# Mutations at the interface of a nanobody and a cell surface hydrolase

The target is a cell surface hydrolase from Lactobacillales: MAQAAKRAGVTKTIVEADVSENGKVTFHGIVKKDDINPIILVNYRNNRDGNEAKLTRYSKNVMLGLKKRYGISEVNLVGHSMGNMSIMYYIINEADNLRLPQVVKVVDIAGHFNGIKGMNEPANVQLNKDGTPTKKSATYQSLERIRQVKNLDKIQFLNLYGDINNQSDGRVSNTSSQSLRSLVSEKAKSYREVKFTGKKAQHSQLHENSQVDRVLIEFLWKK

The starting nanobody, numbered sequentially rather than by an antibody scheme, is: QVQLVETGGGLVQPGGSLRLSCTASGFDFDEYSMNWVRQAPGKGLEWLSSISSYRGYTTYADSVKGRFTISRDNAKNTLYLQMNSLQPDDTAVYFCARSDITPAGVIFKYWGQGTQVTVSS

Backbone model:
Amino acid sequence: MAQAAKRAGVTKTIVEADVSENGKVTFHGIVKKDDINPIILVNYRNNRDGNEAKLTRYSKNVMLGLKKRYGISEVNLVGHSMGNMSIMYYIINEADNLRLPQVVKVVDIAGHFNGIKGMNEPANVQLNKDGTPTKKSATYQSLERIRQVKNLDKIQFLNLYGDINNQSDGRVSNTSSQSLRSLVSEKAKSYREVKFTGKKAQHSQLHENSQVDRVLIEFLWKK
Amino acid sequence: QVQLVETGGGLVQPGGSLRLSCTASGFDFDEYSMNWVRQAPGKGLEWLSSISSYRGYTTYADSVKGRFTISRDNAKNTLYLQMNSLQPDDTAVYFCARSDITPAGVIFKYWGQGTQVTVSS
Repeated sequence: MAQAAKRAGVTKTIVEADVSENGKVTFHGIVKKDDINPIILVNYRNNRDGNEAKLTRYSKNVMLGLKKRYGISEVNLVGHSMGNMSIMYYIINEADNLRLPQVVKVVDIAGHFNGIKGMNEPANVQLNKDGTPTKKSATYQSLERIRQVKNLDKIQFLNLYGDINNQSDGRVSNTSSQSLRSLVSEKAKSYREVKFTGKKAQHSQLHENSQVDRVLIEFLWKK
Repeated sequence: QVQLVETGGGLVQPGGSLRLSCTASGFDFDEYSMNWVRQAPGKGLEWLSSISSYRGYTTYADSVKGRFTISRDNAKNTLYLQMNSLQPDDTAVYFCARSDITPAGVIFKYWGQGTQVTVSS
């Protein structure tokens, strides 16, 4: 994704942010004042066990560092799979925090907002007409507070998910990814979802998919 | 090691009230969302209520909304469930459980051994 944006000419600057298990953030690279559309690749060293407080602290420390070190006042967030959980809890807990950069756009790729098939997603789940899952997982329940975020109405959402001809990307059911609509679309500034099909719509291949890259670049950086 | 210990169960008459406690140790209690779950005789697990680590937001299953109240005291590492207007079909073993966020999303990773609540005349 970042390399595709670089090849498309929308940015020349990629910086890494490493987040230690205790939440300390180390930036590798330099964002210059006049750099266009810099990309920050966030690496969380604790990627196995977590809680809402840790996930929020890790992402909050990155955002605070971006503001303090580089003067960044607005951010777009892109997540794949588990990365979407970090994004959603950050929005729930910190999007109304005026000392942090304003979240403007969110791209969720292969999100499991109602759990993962065969693990924590309830069996035989469908969507009600209002977009809520007919059976709510613990994941979906924990995310419902996002509707109470005041600044949600300033955020544009793009929901990208795959279907390998079985109503899933091979790990995440389409129902689970589509559950984002009922969480955010009533209050968000805008909500759009795009389904991808074929062999490259598989869960782990979505973030290496050129069709996904094109839609993502158009949403984030065109105009 | 993570430990969760429920107390406060017992026999109560229909319409009565009971307060359950869950004492936590071995982890930073205030960083985790906590849950109450019950299992009636011969039935599966039924989630009842959650309270978040951040700002103490609460959620409830429809079956107990308005009758049960979840709360926490982070200074005492204790989770509570106030149960009012108890009915015979509330008879169950009541568990507290810790929510963990994993690559698969939210799971209940650690459970107490449970406390029996019996509602009978």

All structures and effects described here are computed rather than measured, each effect resting on a score given to the modelled interface.

## CDR2 and the middle of CDR3

The first step, Y57M in the binder's CDR2, is predicted to boost binding. The tyrosine lies against target R145, whereas methionine also reaches target I92 and Q148, perhaps because a flexible, unbranched chain follows this helical surface more closely than a rigid ring. Elsewhere, binder S33 gains a hydrogen bond to target E52, the backbone of binder T58 gains one to target Q148, and binder T59 settles against target R145. This variant becomes the current lead.

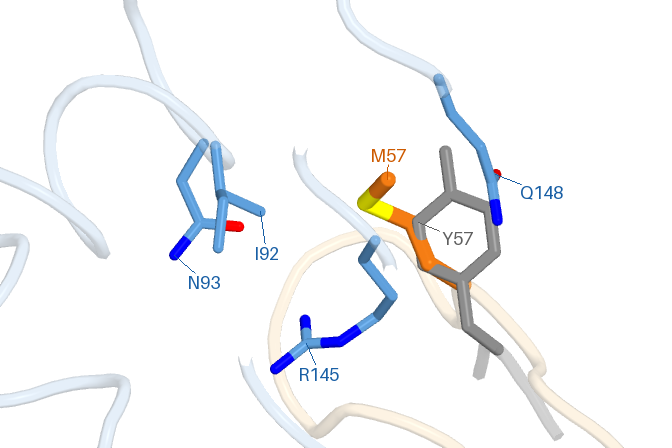
Y57M beside target I92, N93, R145 and Q148, with the old side chain in gray, the new one in orange and target residues in blue. Dashes in these pictures mark polar contacts in a single prediction; some don't hold up in repeat predictions, and the text doesn't count them.

G105S, in CDR3, ranks far worse than the current lead and is discarded. The glycine only grazes target H112, N120 and T139, and with serine the binder cannot be placed reliably. The loop may lack room for a side chain here, or may need a backbone conformation that glycine adopts most easily.

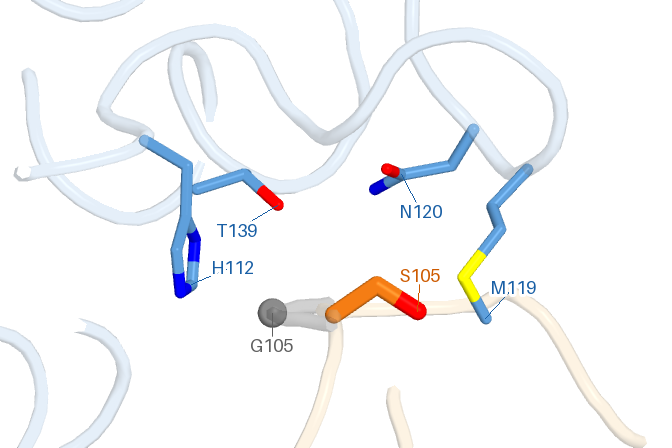
G105S with target H112, M119, N120 and T139.

P103S leaves the ranking essentially unchanged and is not retained. Serine gives up the proline's packing against target R48 and M82 but preserves the backbone hydrogen bond to target H112, which suggests that the ring's contacts contribute little.

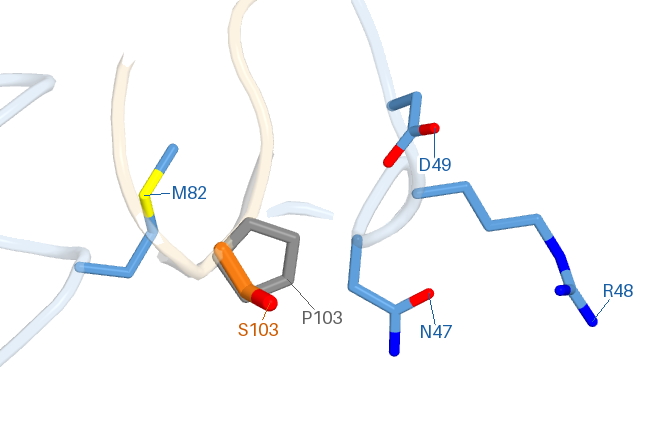
P103S near target N47, R48, D49 and M82.

## The target helix around Q141 and R145

The paired mutation T59M+F108Y is superior by the score and is carried forward. In CDR2, M59 keeps the threonine's contact with target R145 and extends to E144, plausibly lying along the aliphatic stems of these charged residues. In CDR3, Y108 rests on target A138 as phenylalanine does, and adds a hydrogen bond to target Q141, a natural partner for its hydroxyl. Neither mutation is tested alone, so the gain belongs to the pair.

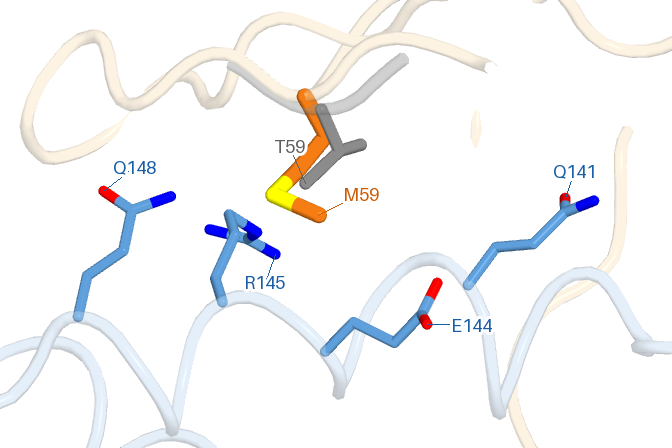
T59M alongside target Q141, E144, R145 and Q148.

S33R+T58A is predicted to diminish binding greatly, and the current lead stands. In CDR1, serine's hydrogen bond to target E52 gives way to an arginine that contacts target S142 and brings its positive charge close to target R145. Binder position 58 loses its backbone hydrogen bond to target Q148, and binder M57 parts from target I92 and Q148. Charge repulsion and a displaced CDR2 are both plausible causes, although the two mutations cannot be separated.

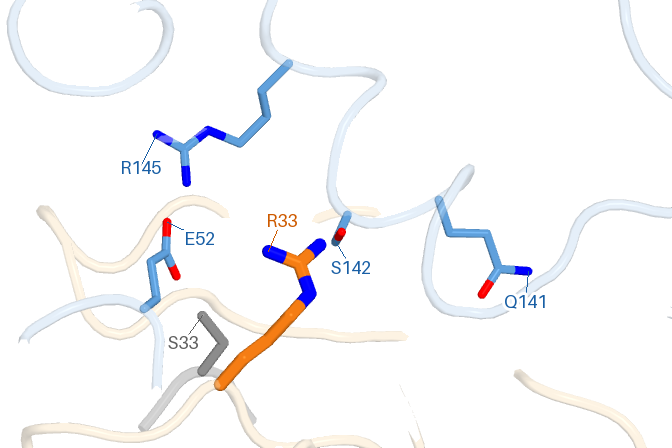
S33R among target E52, Q141, S142 and R145.

## CDR1 and the length of CDR3

With E31L+I101L, the design ranks about level with the current lead, and neither mutation is kept. Binder E31 forms a salt bridge with target R57, hydrogen-bonds to N51 and lies against A53, while leucine merely brushes the target from N51 to K54. Binder L101 retains the isoleucine's main-chain hydrogen bond with target G50 and its packing against N51, L55 and Y89, exchanging E52 for M82. Both mutations may be neutral, or their effects may cancel.

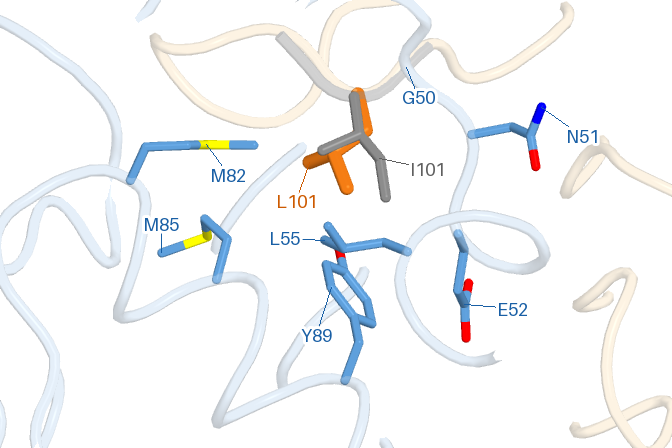
I101L surrounded by target G50, N51, E52, L55, M82, M85 and Y89.

V106N also makes no appreciable difference to the score and is set aside. Like valine, asparagine contacts target A138 and T139 while its backbone bonds to N120 and T139. It adds packing and a hydrogen bond with target S142, and binder I107 now meets target N120. The cost of removing water from a polar amide may offset these additions.

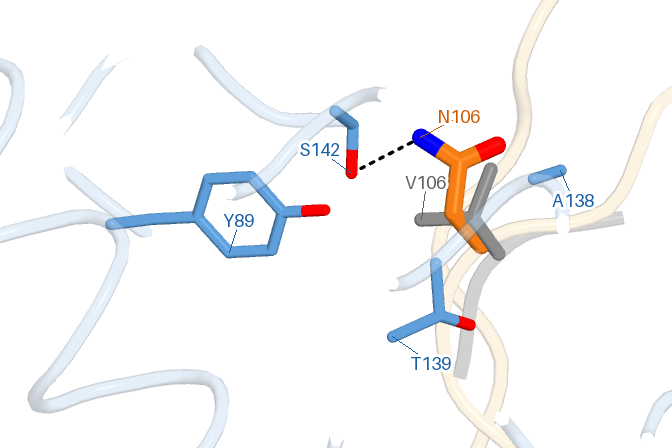
V106N with target Y89, A138, T139 and S142.

G105L is far inferior by the score and is rejected. In the current lead, the glycine makes only glancing contact with target M85, H112, N120 and T139; the leucine variant yields no trustworthy binding arrangement. Since a small polar residue and a larger hydrophobic one fare alike, the likely requirement is glycine itself, for its size or its backbone freedom.

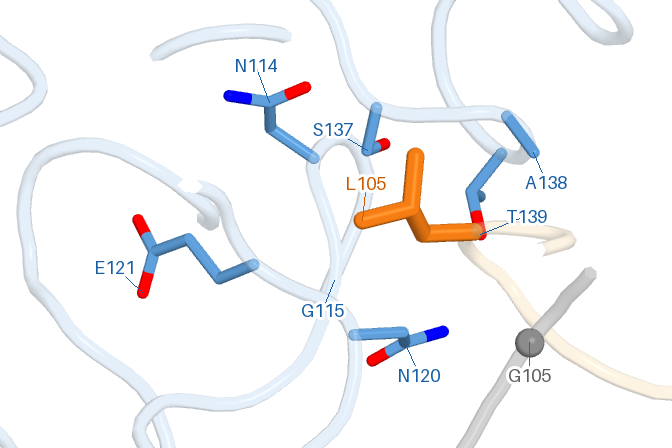
G105L superimposed on the earlier design's pose, with target N114, G115, N120, E121, S137, A138 and T139.

## CDR2 near target N93 and CDR3 near target D49

Y54H, in CDR2, ranks about the same as the current lead and is not adopted. Tyrosine lies against target T56, N93 and E94 and hydrogen-bonds to E94, whereas the smaller histidine engages only N93, through packing and a bond to its backbone. Binder E31 and D100 gain packing against target N51 and G50, respectively. Meanwhile, binder I101 and A104 lose their packing against target N51 and I116, and binder V106 loses its backbone bond to target N120. These scattered changes appear to balance.

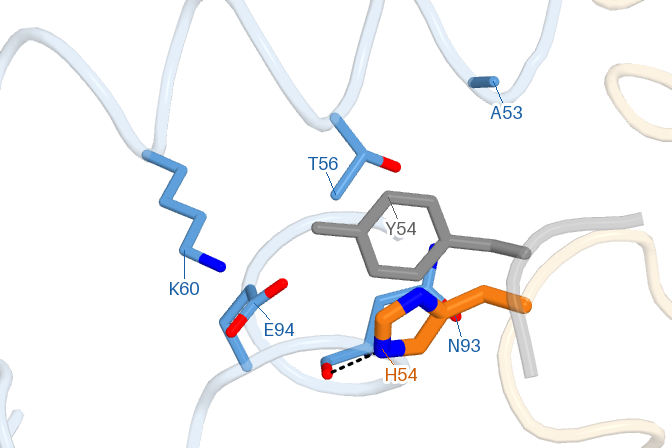
Y54H facing target A53, T56, K60, N93 and E94.

Predicted binding is likewise little altered by Y54Q, so tyrosine stays. Glutamine holds no persistent contact with the target. Binder S33 gains hydrogen bonds to target R145 and, through its backbone, E52, and binder D100 settles against target G50; binder I101 loses target N51, and binder A104 loses target I116 and M119. The tyrosine's contacts thus seem to bring little net benefit.

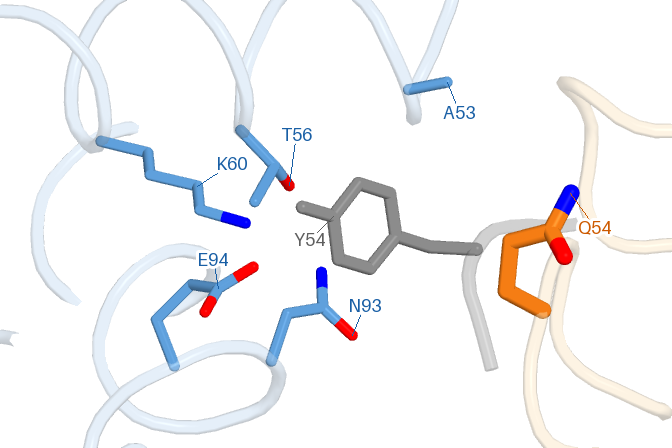
Y54Q facing target A53, T56, K60, N93 and E94.

D100L, in CDR3, is predicted to diminish binding sharply and is dropped. Aspartate scarcely reaches target G50, while leucine rests against target D49. These contacts do not account for so large a loss. The aspartate may help to shape CDR3, or a hydrophobic side chain may be poorly suited to this polar target loop.

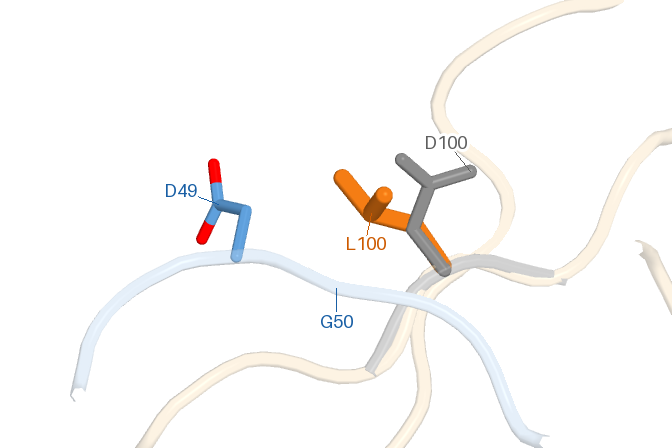
D100L next to target D49 and G50.

P103V scores on a par with the current lead and is not taken up. The proline's contact with target M82 disappears, but the backbone hydrogen bond to target H112 survives, apparently as compatible with a branched side chain as with serine.

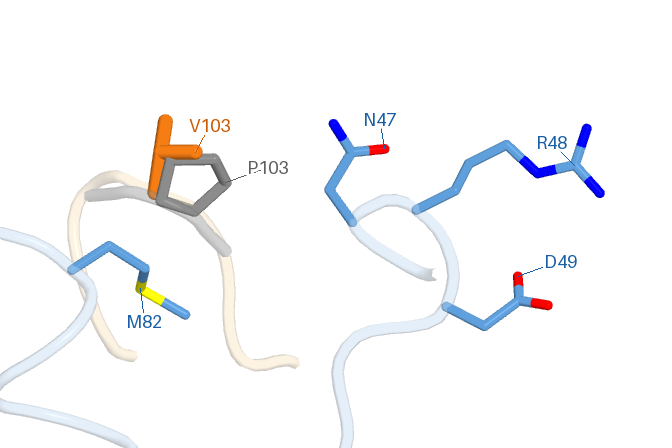
P103V near target N47, R48, D49 and M82.

Y54V ranks better and joins the current lead. Valine relinquishes target T56 and E94, including the hydrogen bond, keeps N93, and gains packing against E52 and A53. Because histidine and glutamine bring no improvement, removing tyrosine is unlikely to be sufficient. A compact, nonpolar side chain probably fits more snugly at the start of this target helix.

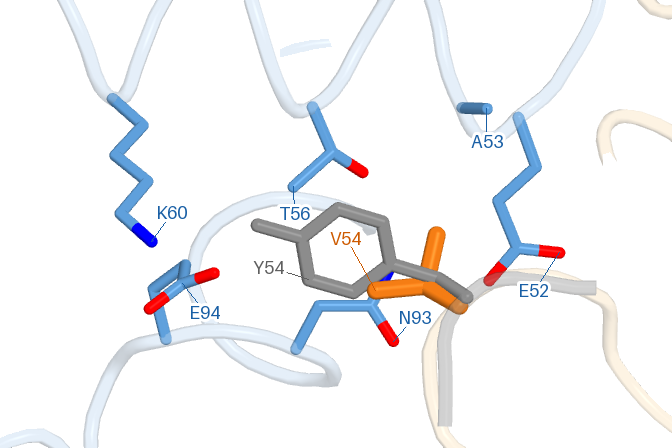
Y54V among target E52, A53, T56, K60, N93 and E94.

## CDR3 at target H112 and CDR1 at target R57

P103S, now made in the presence of V54, again leaves the ranking about where it is, and proline remains. In this background both residues engage the target only through the backbone hydrogen bond to H112, so there is no side-chain packing to lose.

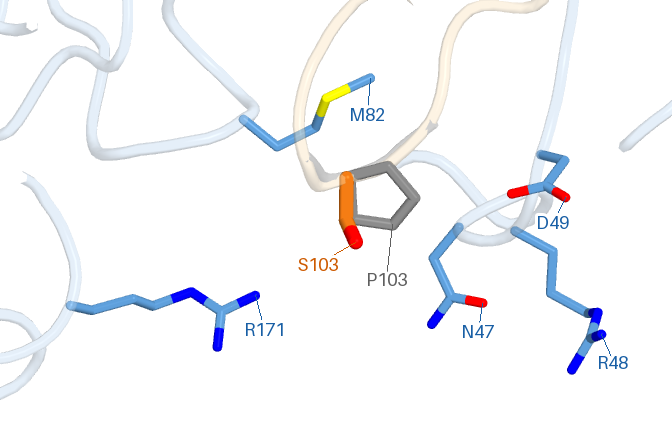
P103S with target N47, R48, D49, M82 and R171.

P103E is neither superior nor inferior by the score and is left out. The backbone bond to target H112 persists, and the new carboxylate finds no partner. Binder E31 loses its salt bridge with target R57 without evident penalty, suggesting that this ion pair is dispensable.

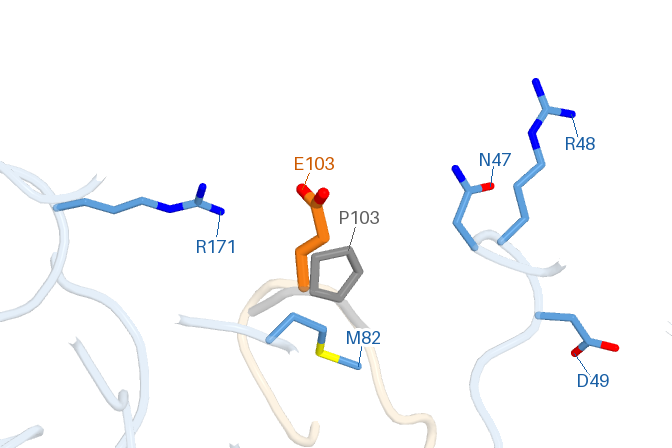
P103E with target N47, R48, D49, M82 and R171.

E31F ranks worse, and the current lead keeps its glutamate. Phenylalanine lies against target N51 and A53 and forms a main-chain hydrogen bond with A53, but forfeits the hydrogen bond to N51 and the salt bridge with R57. Binder I101 also loses contact with target N51. Since E31L+I101L removes the same polar bonds at no net cost, the bulky ring and its disturbance of I101 may matter more than the missing charge.

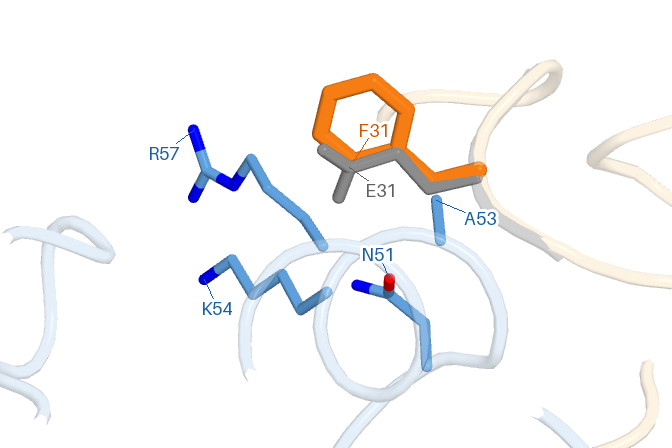
E31F beside target N51, A53, K54 and R57.

P103Q has no clear effect on predicted binding and is not carried forward. Glutamine maintains the backbone bond to target H112 and adds a hydrogen bond to the backbone of target N47, while binder I107 gains contact with target N120. As with V106N, an extra polar bond does not translate into a better rank.

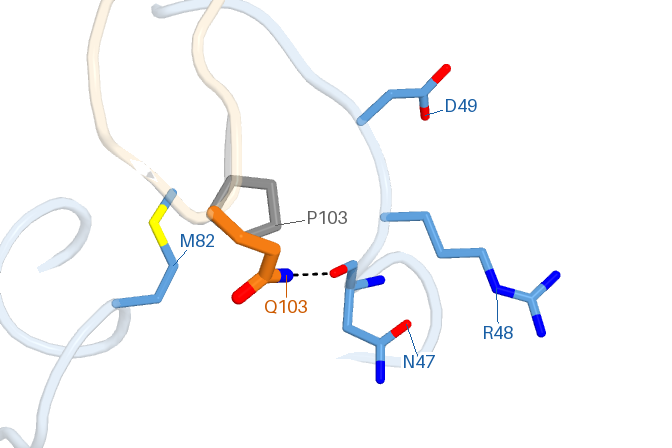
P103Q near target N47, R48, D49 and M82.

## The interface as a whole

The best design carries Y54V+Y57M+T59M+F108Y, ranks far better than the starting nanobody and has a confidently predicted interface. Its sequence is: QVQLVETGGGLVQPGGSLRLSCTASGFDFDEYSMNWVRQAPGKGLEWLSSISSVRGMTMYADSVKGRFTISRDNAKNTLYLQMNSLQPDDTAVYFCARSDITPAGVIYKYWGQGTQVTVSS

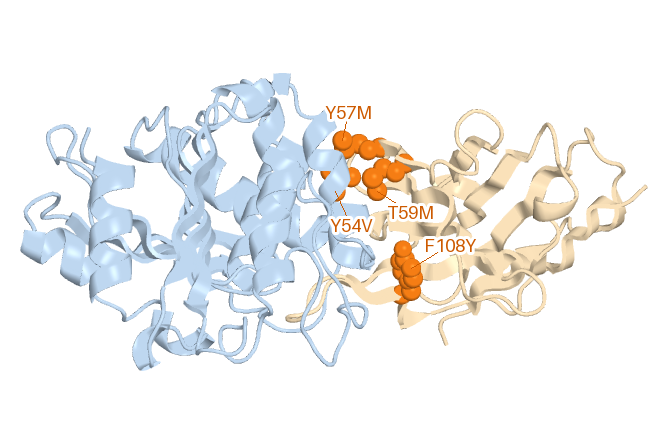
The final complex, with the target in pale blue, the binder in pale orange and the side chains that differ from the start as orange spheres.

The predictions favor a binder whose CDR3 holds the target largely through its backbone: I101 bonds to target G50, P103 to H112, A104 to N120, and V106 to N120 and T139. A branched hydrophobic residue at binder position 101 suits target L55 and Y89. Position 103 tolerates serine, valine, glutamate and glutamine, and position 106 accepts asparagine. In contrast, binder G105 and D100 are best preserved, even though they hardly contact the target.

Every predicted gain involves nonpolar packing from CDR2. The favored residues are a compact valine at 54 against target E52, A53 and N93, and a flexible methionine at 57 against target I92, R145 and Q148. Methionine at 59 and tyrosine at 108 are favored as a pair along the target helix bearing Q141 and R145.

In CDR1, the predictions prefer glutamate to phenylalanine at 31. They also support keeping binder S33 and T58, with the likely lesson that a long, positive side chain near target R145 should be avoided.